# Designing a minibinder against Syd

The target was the SecY-interacting protein Syd, from Eubacteriales.

Target sequence: MSMKEAFDAFFEEMTQNWLQKRGIPPQAPCNEKRRPTGLFLLETLNDKGYAQWSPKEQESKVDFKEIENKLGFSIHPQIKEFLSTYWFLPLDGIIHTTSGEVELRLSGLTMYTNIEERIKSSFNSEGTHYLTDHKYFLIGTFCSIGGDDSFLVQVNNDTGEVTAVEVMDKVSIKLANSIEELLRNMKGIW

Starting minibinder: MDEDDFEEYQERQKERYLKMLRKLFELLKEYAGNPKIVQYLISLIQFLMADFKAFFDGDELIDLFS

Co-folded model of the target and the binder:
């Protein structure tokens, strides 16, 4: 299954679940005064600050070669696909692991995101080499294991493996073999 | 359409960001004497704050600095 097919399936389930459970299309908080995302239907903005949104397929090609030259290393193909397929708001879901059900939040990628800056801020900087043996891409903002939200979701740049890692601990828990597999196995929270 | 469930879910997500950010600031205090750990924690804080500000009111982050 391709990355796009995994995204398409997830977004189709998101839309159907919102319609079935809530009777409206997907909604999210809308902070348009500071940094518009490009994903909101602004006429649906309500008095609590929420609006309808939808993912949008990226039209422009990202020049990963130029970015990799500046970084001094290659980016895993799965990470490139993740960063170049859709614009989307953060995605919340549950995945089954050998350690039980795990709740996670994958960071969004808005139409005004500078992809080069996103890549730089998400790969372990020079000061972060202390805690990892490999270059890791931060793909999620938190992961709840055993009720503890102190885990982050990261991708091994060499293998594409997706793991949850505690902020100051090298112990990790495997979530998926790839980002595509993560998306296929993740049941959204809607 | 249940607006209470919708609002409660979004407030729970907001609190998860704030909880992680508070943890990171406490770790900054604990590891203040180690420049490499400080750089790491700052990069995580910047990552989370950027994600928070895209979807929530960034003024709510001010309390973390008090």
């Amino acid at each position: 299954m391709s990355m796009k097919e995994a995204f398409d399936a997830f977004f189709e389930e998101m839309t159907q679940n919102w319609l079935q459970k809530r009777g409206i299309p997907p909604q999210a908080p809308c902070n348009e005064k500071r940094r518009p995302t490009g994903l909101f239907l602004l006429e649906t903005l309500n008095d609590k600050g929420y609006a309808q949104w939808s993912p949008k397929e990226q039209e422009s090609k990202v020049d990963f070669k130029e970015i990799e030259n500046k970084l001094g290393f290659s980016i895993h193909p799965q990470i490139k696909e993740f960063l170049s397929t859709y614009w989307f708001l953060p995605l919340d879901g549950i995945i089954h692991t050998t350690s039980g059900e795990v709740e996670l939040r994958l960071s969004g990628l808005t139409m005004y995101t500078n992809i080069e800056e996103r890549i730089k801020s998400s790969f372990n900087s020079e000061g972060t080499h202390y805690l990892t043996d490999h270059k890791y891409f931060l793909i999620g903002t938190f992961c709840s294991i055993g009720g503890d939200d102190s885990f982050l979701v990261q991708v091994n740049n060499d293998t594409g493996e997706v793991t949850a890692v505690e902020v100051m601990d090298k112990v990790s828990i495997k979530l998926a073999n790839s980002i595509e597999e993560l998306l296929r196995n993740m049941k959204g929270i809607w | 359409m249940d607006e209470d469930d919708f609002e409660e879910y979004q407030e729970r997500q907001k609190e998860r960001y704030l909880k992680m950010l508070r943890k990171l600031f406490e770790l900054l205090k604990e590891y203040a004497g180690n420049p490499k750990i400080v750089q790491y924690l700052i990069s995580l804080i910047q990552f989370l704050m950027a994600d928070f500000k895209a979807f929530f009111d960034g003024d709510e982050l001010i309390d973390l600095f008090s």

Every structure and outcome here reflects a computed view of the interface, and none was measured in a laboratory.

## Helix 2 and its neighbours

When L44->S + F47->I was introduced into the starting design, the first baseline, predicted binding was about the same. The binder's L44 had rested against the target's L138, L152 and V167, contacts that serine largely gave up. Isoleucine kept F47's contact with target L138 and exchanged G140 and T141 for S121, perhaps preserving enough nonpolar surface. The baseline stayed.

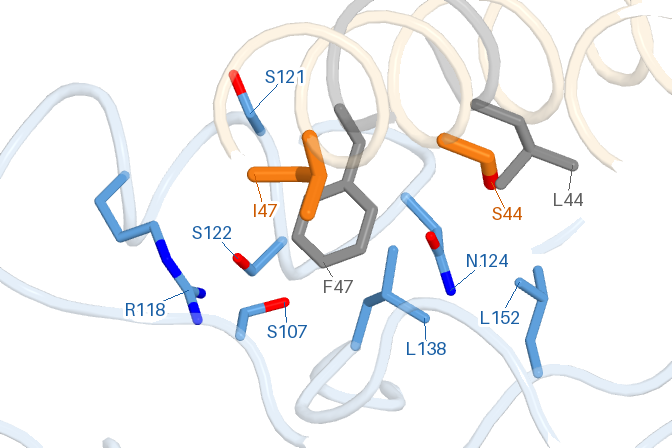
F47->I and L44->S near target S121, L138 and L152, with old side chains gray, new ones orange and target residues blue. Each close-up shows one of several predicted models, with close polar atoms joined by dashes; the text counts only contacts that most of the models share.

With R12->K + K53->M present, the modelled hold on the target was essentially unchanged, as was the baseline. Lysine lost arginine's salt bridge to target E103, while M53 lay against target R35 and made a backbone hydrogen bond to it. These effects may have cancelled, or both may have been small.

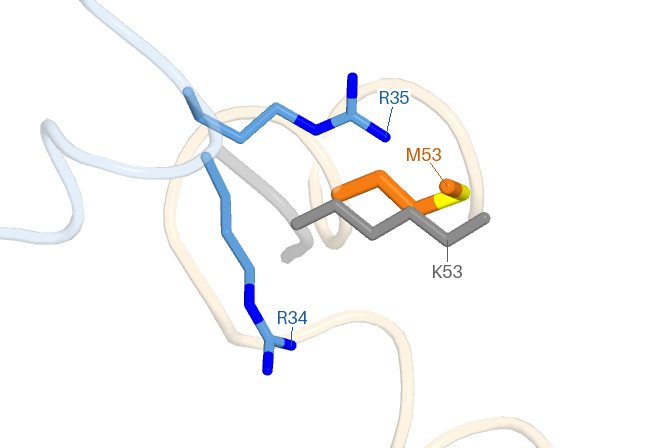
K53->M beside target R34 and R35.

The next candidate carried F6->D + F47->Q, and predicted binding declined. The binder's F6 had covered the target's W18, Q27 and Y50. Aspartate retained only Y50, adding a salt bridge to target R22, while Q47 hydrogen-bonded to target S122. The new polar bonds apparently could not replace the aromatic packing, and the pair was dropped.

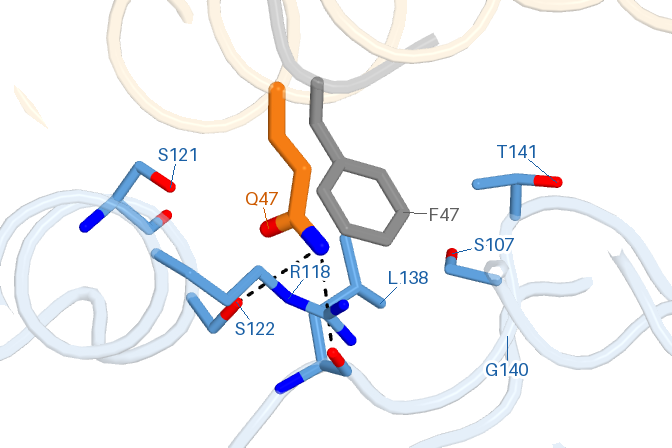
F47->Q among target S122, L138, G140 and T141.

When Y31->L + F55->K was introduced, the modelled complex was far weaker, with no reliable placement of the binder. Its Y31 had contacted target M168, and F55 the target's L89 and P90. A charge on that nonpolar patch was a plausible cause, although neither mutation was tested alone.

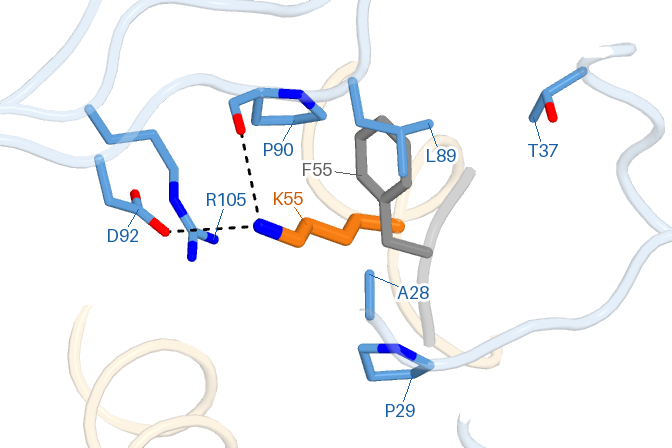
F55->K near target P29, L89 and P90.

With L27->M + L48->K present, the predicted hold loosened. Methionine kept the contact with target M168 and added V167, and the new lysine still touched target T141. The binder's F47 lost target G140, but the contacts offered little explanation. Placing a charge where leucine had packed may have been costly.

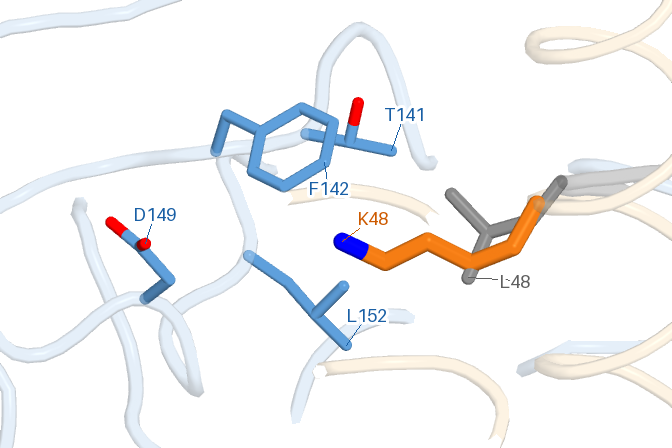
L48->K near target T141, F142 and L152.

Another candidate combined Q13->E + F47->S, and computed binding fell sharply as the binder shifted position. Where Q13 had leaned on target R105, glutamate formed a salt bridge, but it also approached the like-charged target D92. Serine scarcely reached target L138. Repulsion and lost packing could both have contributed.

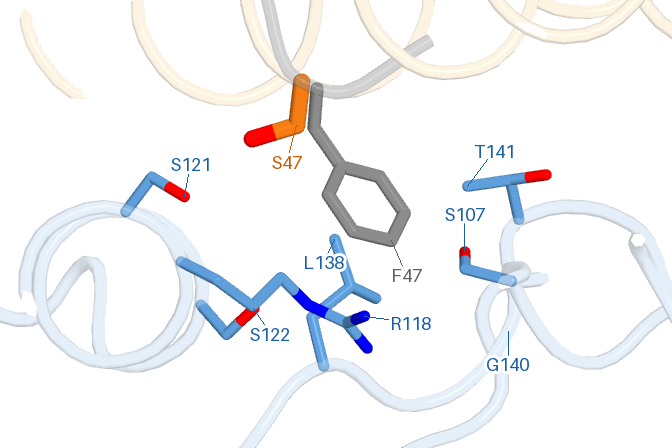
F47->S facing target L138, G140 and T141.

When L41->N + F47->E was introduced, the predicted complex was much weaker and had no dependable arrangement. The binder's L41 had only grazed target V167 and M168, so asparagine may have disturbed the binder's own packing. Glutamate would have brought a charge against target L138, where burial is likely unfavorable.

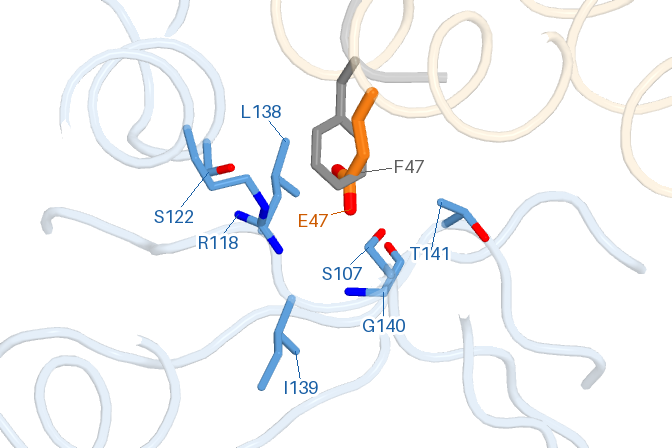
F47->E, laid onto the baseline's pose, near target L138, G140 and T141.

With S43->N + F47->L present, the modelled hold stayed about level. Binder position 43 remained at the fringe, and leucine, like isoleucine earlier, met the target's S121 and L138. This suggested that position 47 needed hydrophobic bulk more than a ring. The starting design remained the baseline.

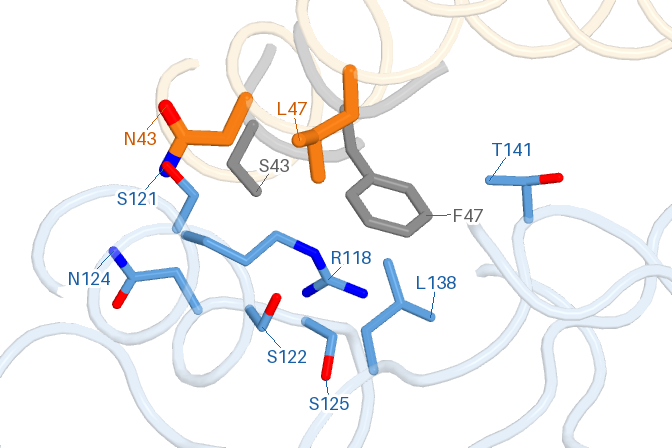
F47->L and S43->N near target S121, N124 and L138.

## Helix 1 and the surface from W18 to R105

A candidate with F6->Y + Y40->E improved predicted binding and became the baseline. Tyrosine preserved aromatic packing on the target's W18 and Y50 and touched R22 in place of Q27. Glutamate gave up Y40's contacts with target T128, V167 and M168, settling against G127. Elsewhere, the binder's Q10 and Y17 gained hydrogen bonds to target R105 and T141, respectively. Neither mutation could be credited alone.

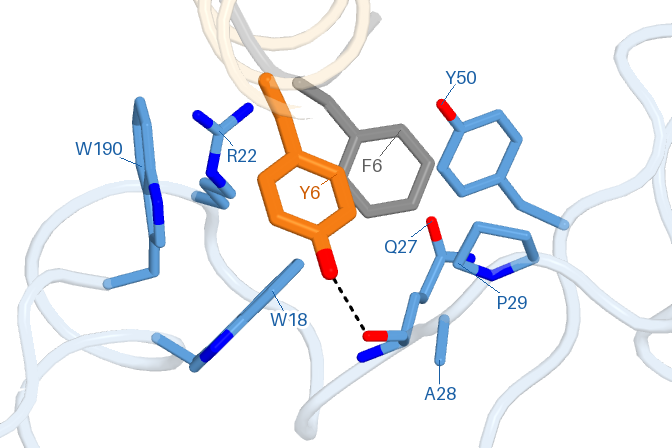
F6->Y among target W18, R22, Q27 and Y50.

When Y9->D + K53->V was introduced, the modelled complex was far weaker. The binder's Y9 had hydrogen-bonded to target D92 and packed against I189. Aspartate lost both, bonding to target Y50 instead, and an acid seemed poorly suited to the neighbourhood of D92. Valine also lost the contacts K53 made with target R35 in this baseline.

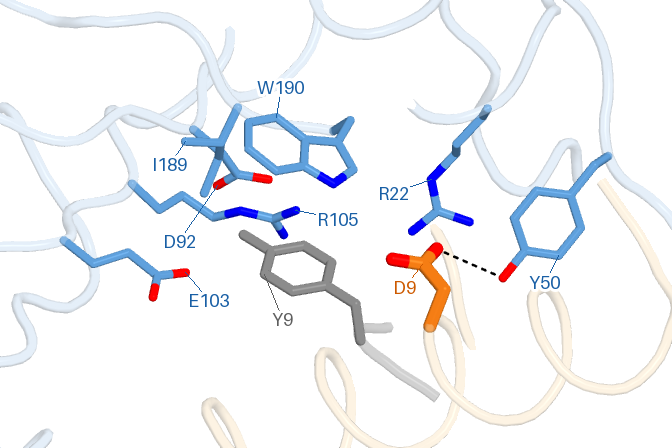
Y9->D near target Y50, D92 and I189.

With Y9->F + Y17->A present, the predicted hold loosened. Phenylalanine still covered target D92 and I189 but lacked the hydroxyl to bond with D92. Alanine abandoned the target's R105, T141 and F142, along with the hydrogen bond to T141. Either loss could have accounted for the decline.

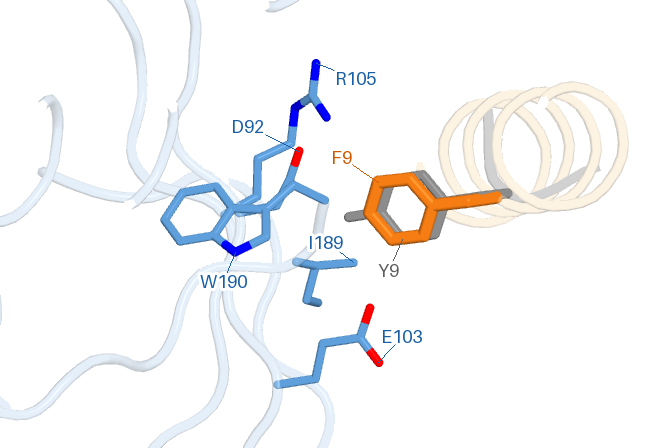
Y9->F beside target D92 and I189.

The pair D2->Y + Y9->K brought a steep decline in computed binding. Lysine looked complementary, forming a salt bridge with target D92 and reaching I189 and W190. However, Y2 lost D2's backbone hydrogen bond to target R22, and the binder's Q10 lost its bond to target R105. A flexible chain may have been a poor substitute for the ring, though the mutations were not separated.

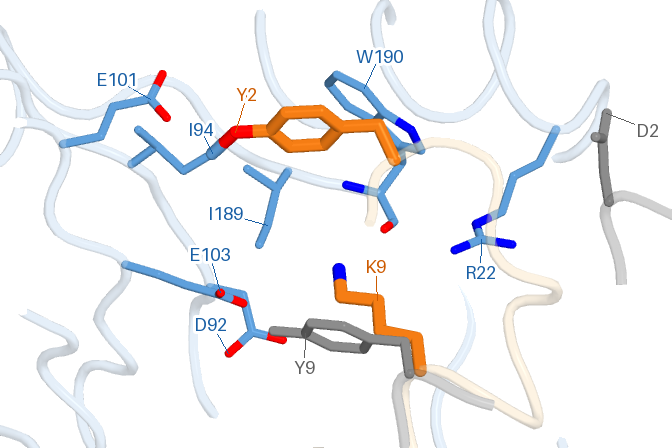
Y9->K and D2->Y near target R22, D92, I189 and W190.

When Q13->H + K19->P was introduced, the predicted complex was weaker and the binder moved. Histidine traded packing on target R105 and F142 for a hydrogen bond to D92, while the binder's Y9 lost its own bond to D92. K19 had hardly touched the target, so any harm from proline probably came from distorting helix 1.

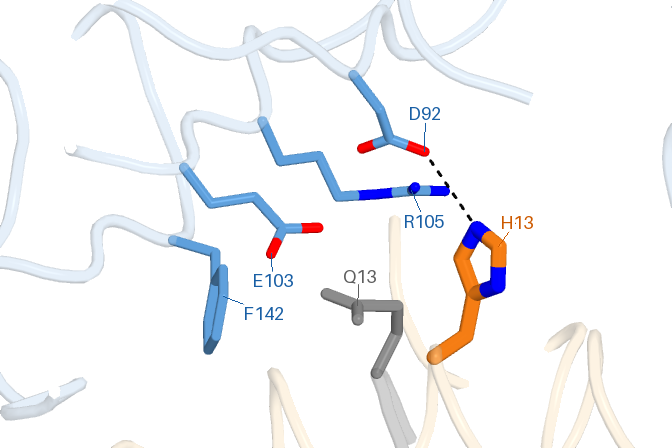
Q13->H among target D92, R105 and F142.

## The rim and the edges of both helices

With K23->L + E40->T present, the modelled hold was about the same, and the baseline was kept. Leucine gave up a salt bridge to target E166, and threonine only brushed the target loop at G127 where glutamate had rested. Neither original contact appeared essential.

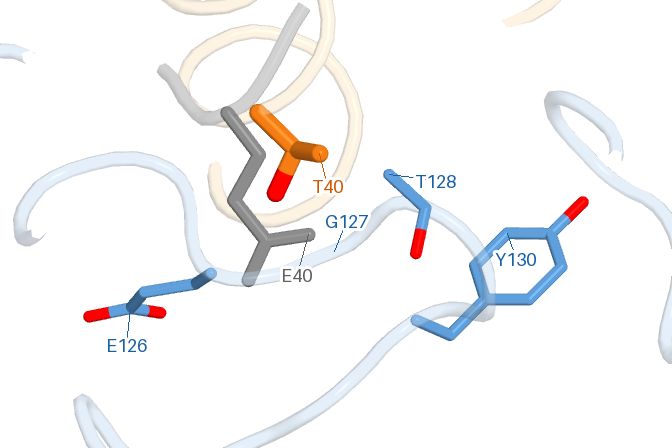
E40->T beside target E126, G127 and T128.

A candidate bearing Y17->A + L48->F showed a large drop in predicted binding. Phenylalanine extended leucine's contact with target T141 to L138 and L152, but alanine again vacated the target's R105, T141 and F142. Both candidates with A17 fared poorly, suggesting that the tyrosine mattered, although crowding by F48 could not be excluded.

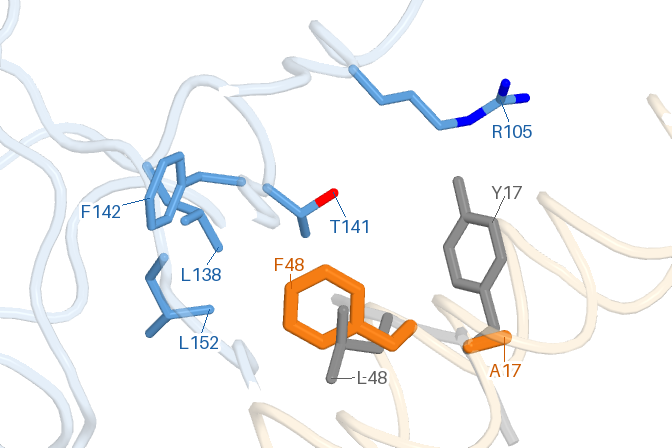
Y17->A and L48->F near target R105, L138, T141, F142 and L152.

When E3->F + S43->T was introduced, the predicted complex was tighter, and this candidate became the baseline. The binder's E3 had barely reached the target, whereas phenylalanine spread across the target's W18, I24, Q27, K48 and Y50. Threonine remained peripheral, like the serine before it. The added aromatic packing was the likelier explanation, although it was not tested alone.

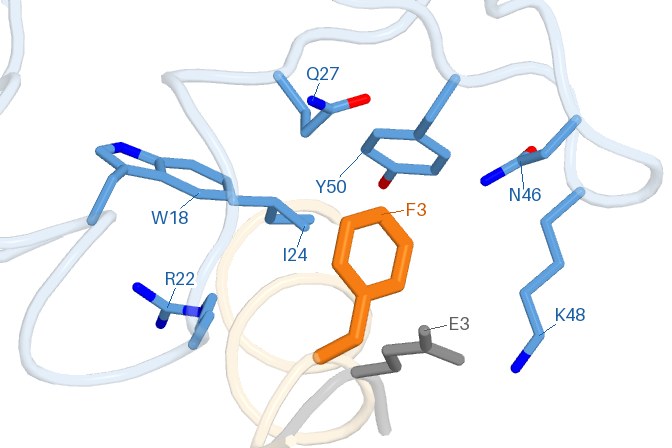
E3->F among target W18, I24, Q27, K48 and Y50.

With Y6->M + E40->W present, the computed hold loosened, so the pair was not kept. Methionine still touched target W18 and Y50 but lost tyrosine's contact with W190 and its hydrogen bond to the Q27 backbone. Tryptophan reached target E126, G127 and M168, sacrificing the hydrogen bonds that E40 made to target S125 in this baseline. The added bulk apparently did not repay those losses.

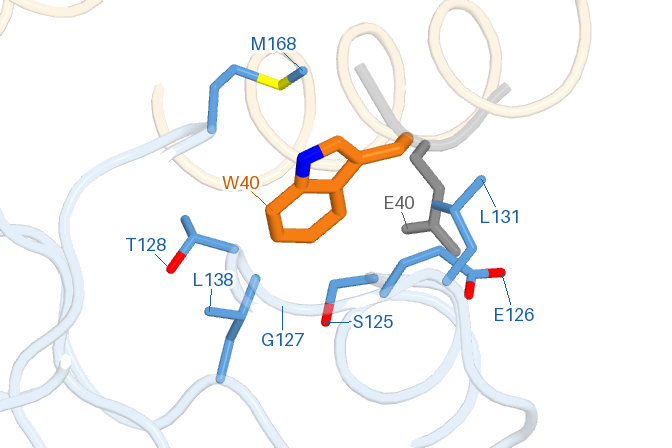
E40->W near target S125, E126, G127 and M168.

## The whole interface

The best design carried E3->F + F6->Y + Y40->E + S43->T. It was predicted to bind far better than the start, with a confidently modelled interface.

Final sequence: MDFDDYEEYQERQKERYLKMLRKLFELLKEYAGNPKIVQELITLIQFLMADFKAFFDGDELIDLFS

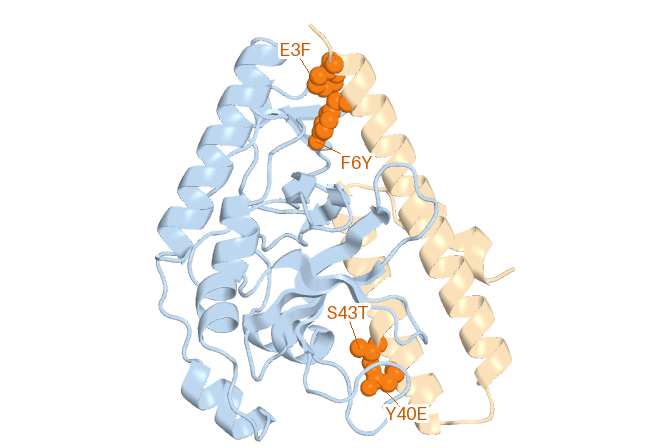
The final complex, with the target pale blue, the binder pale orange and side chains that differ from the start shown as orange spheres.

Because mutations came in pairs, the preferences at individual positions remained inferences. On helix 1, the predictions favored aromatic residues at binder positions 3 and 6, covering the target's W18 and Y50. They also favored tyrosine at 9, against target D92 and I189, tyrosine at 17, against target R105 and T141, and the original glutamine at 13.

On helix 2, they favored a sizeable hydrophobic residue at 47 for target L138, leucine at 48, and phenylalanine at 55 for target L89 and P90. Glutamate or threonine served at 40, and binder positions 12, 23, 43 and 44 tolerated the replacements tried.

The changes to avoid, by these predictions, were polar or charged residues at 47, charges at 9, 48 or 55, loss of the rings at 6 and 17, and proline within helix 1. New salt bridges did not rescue candidates that had given up aromatic packing.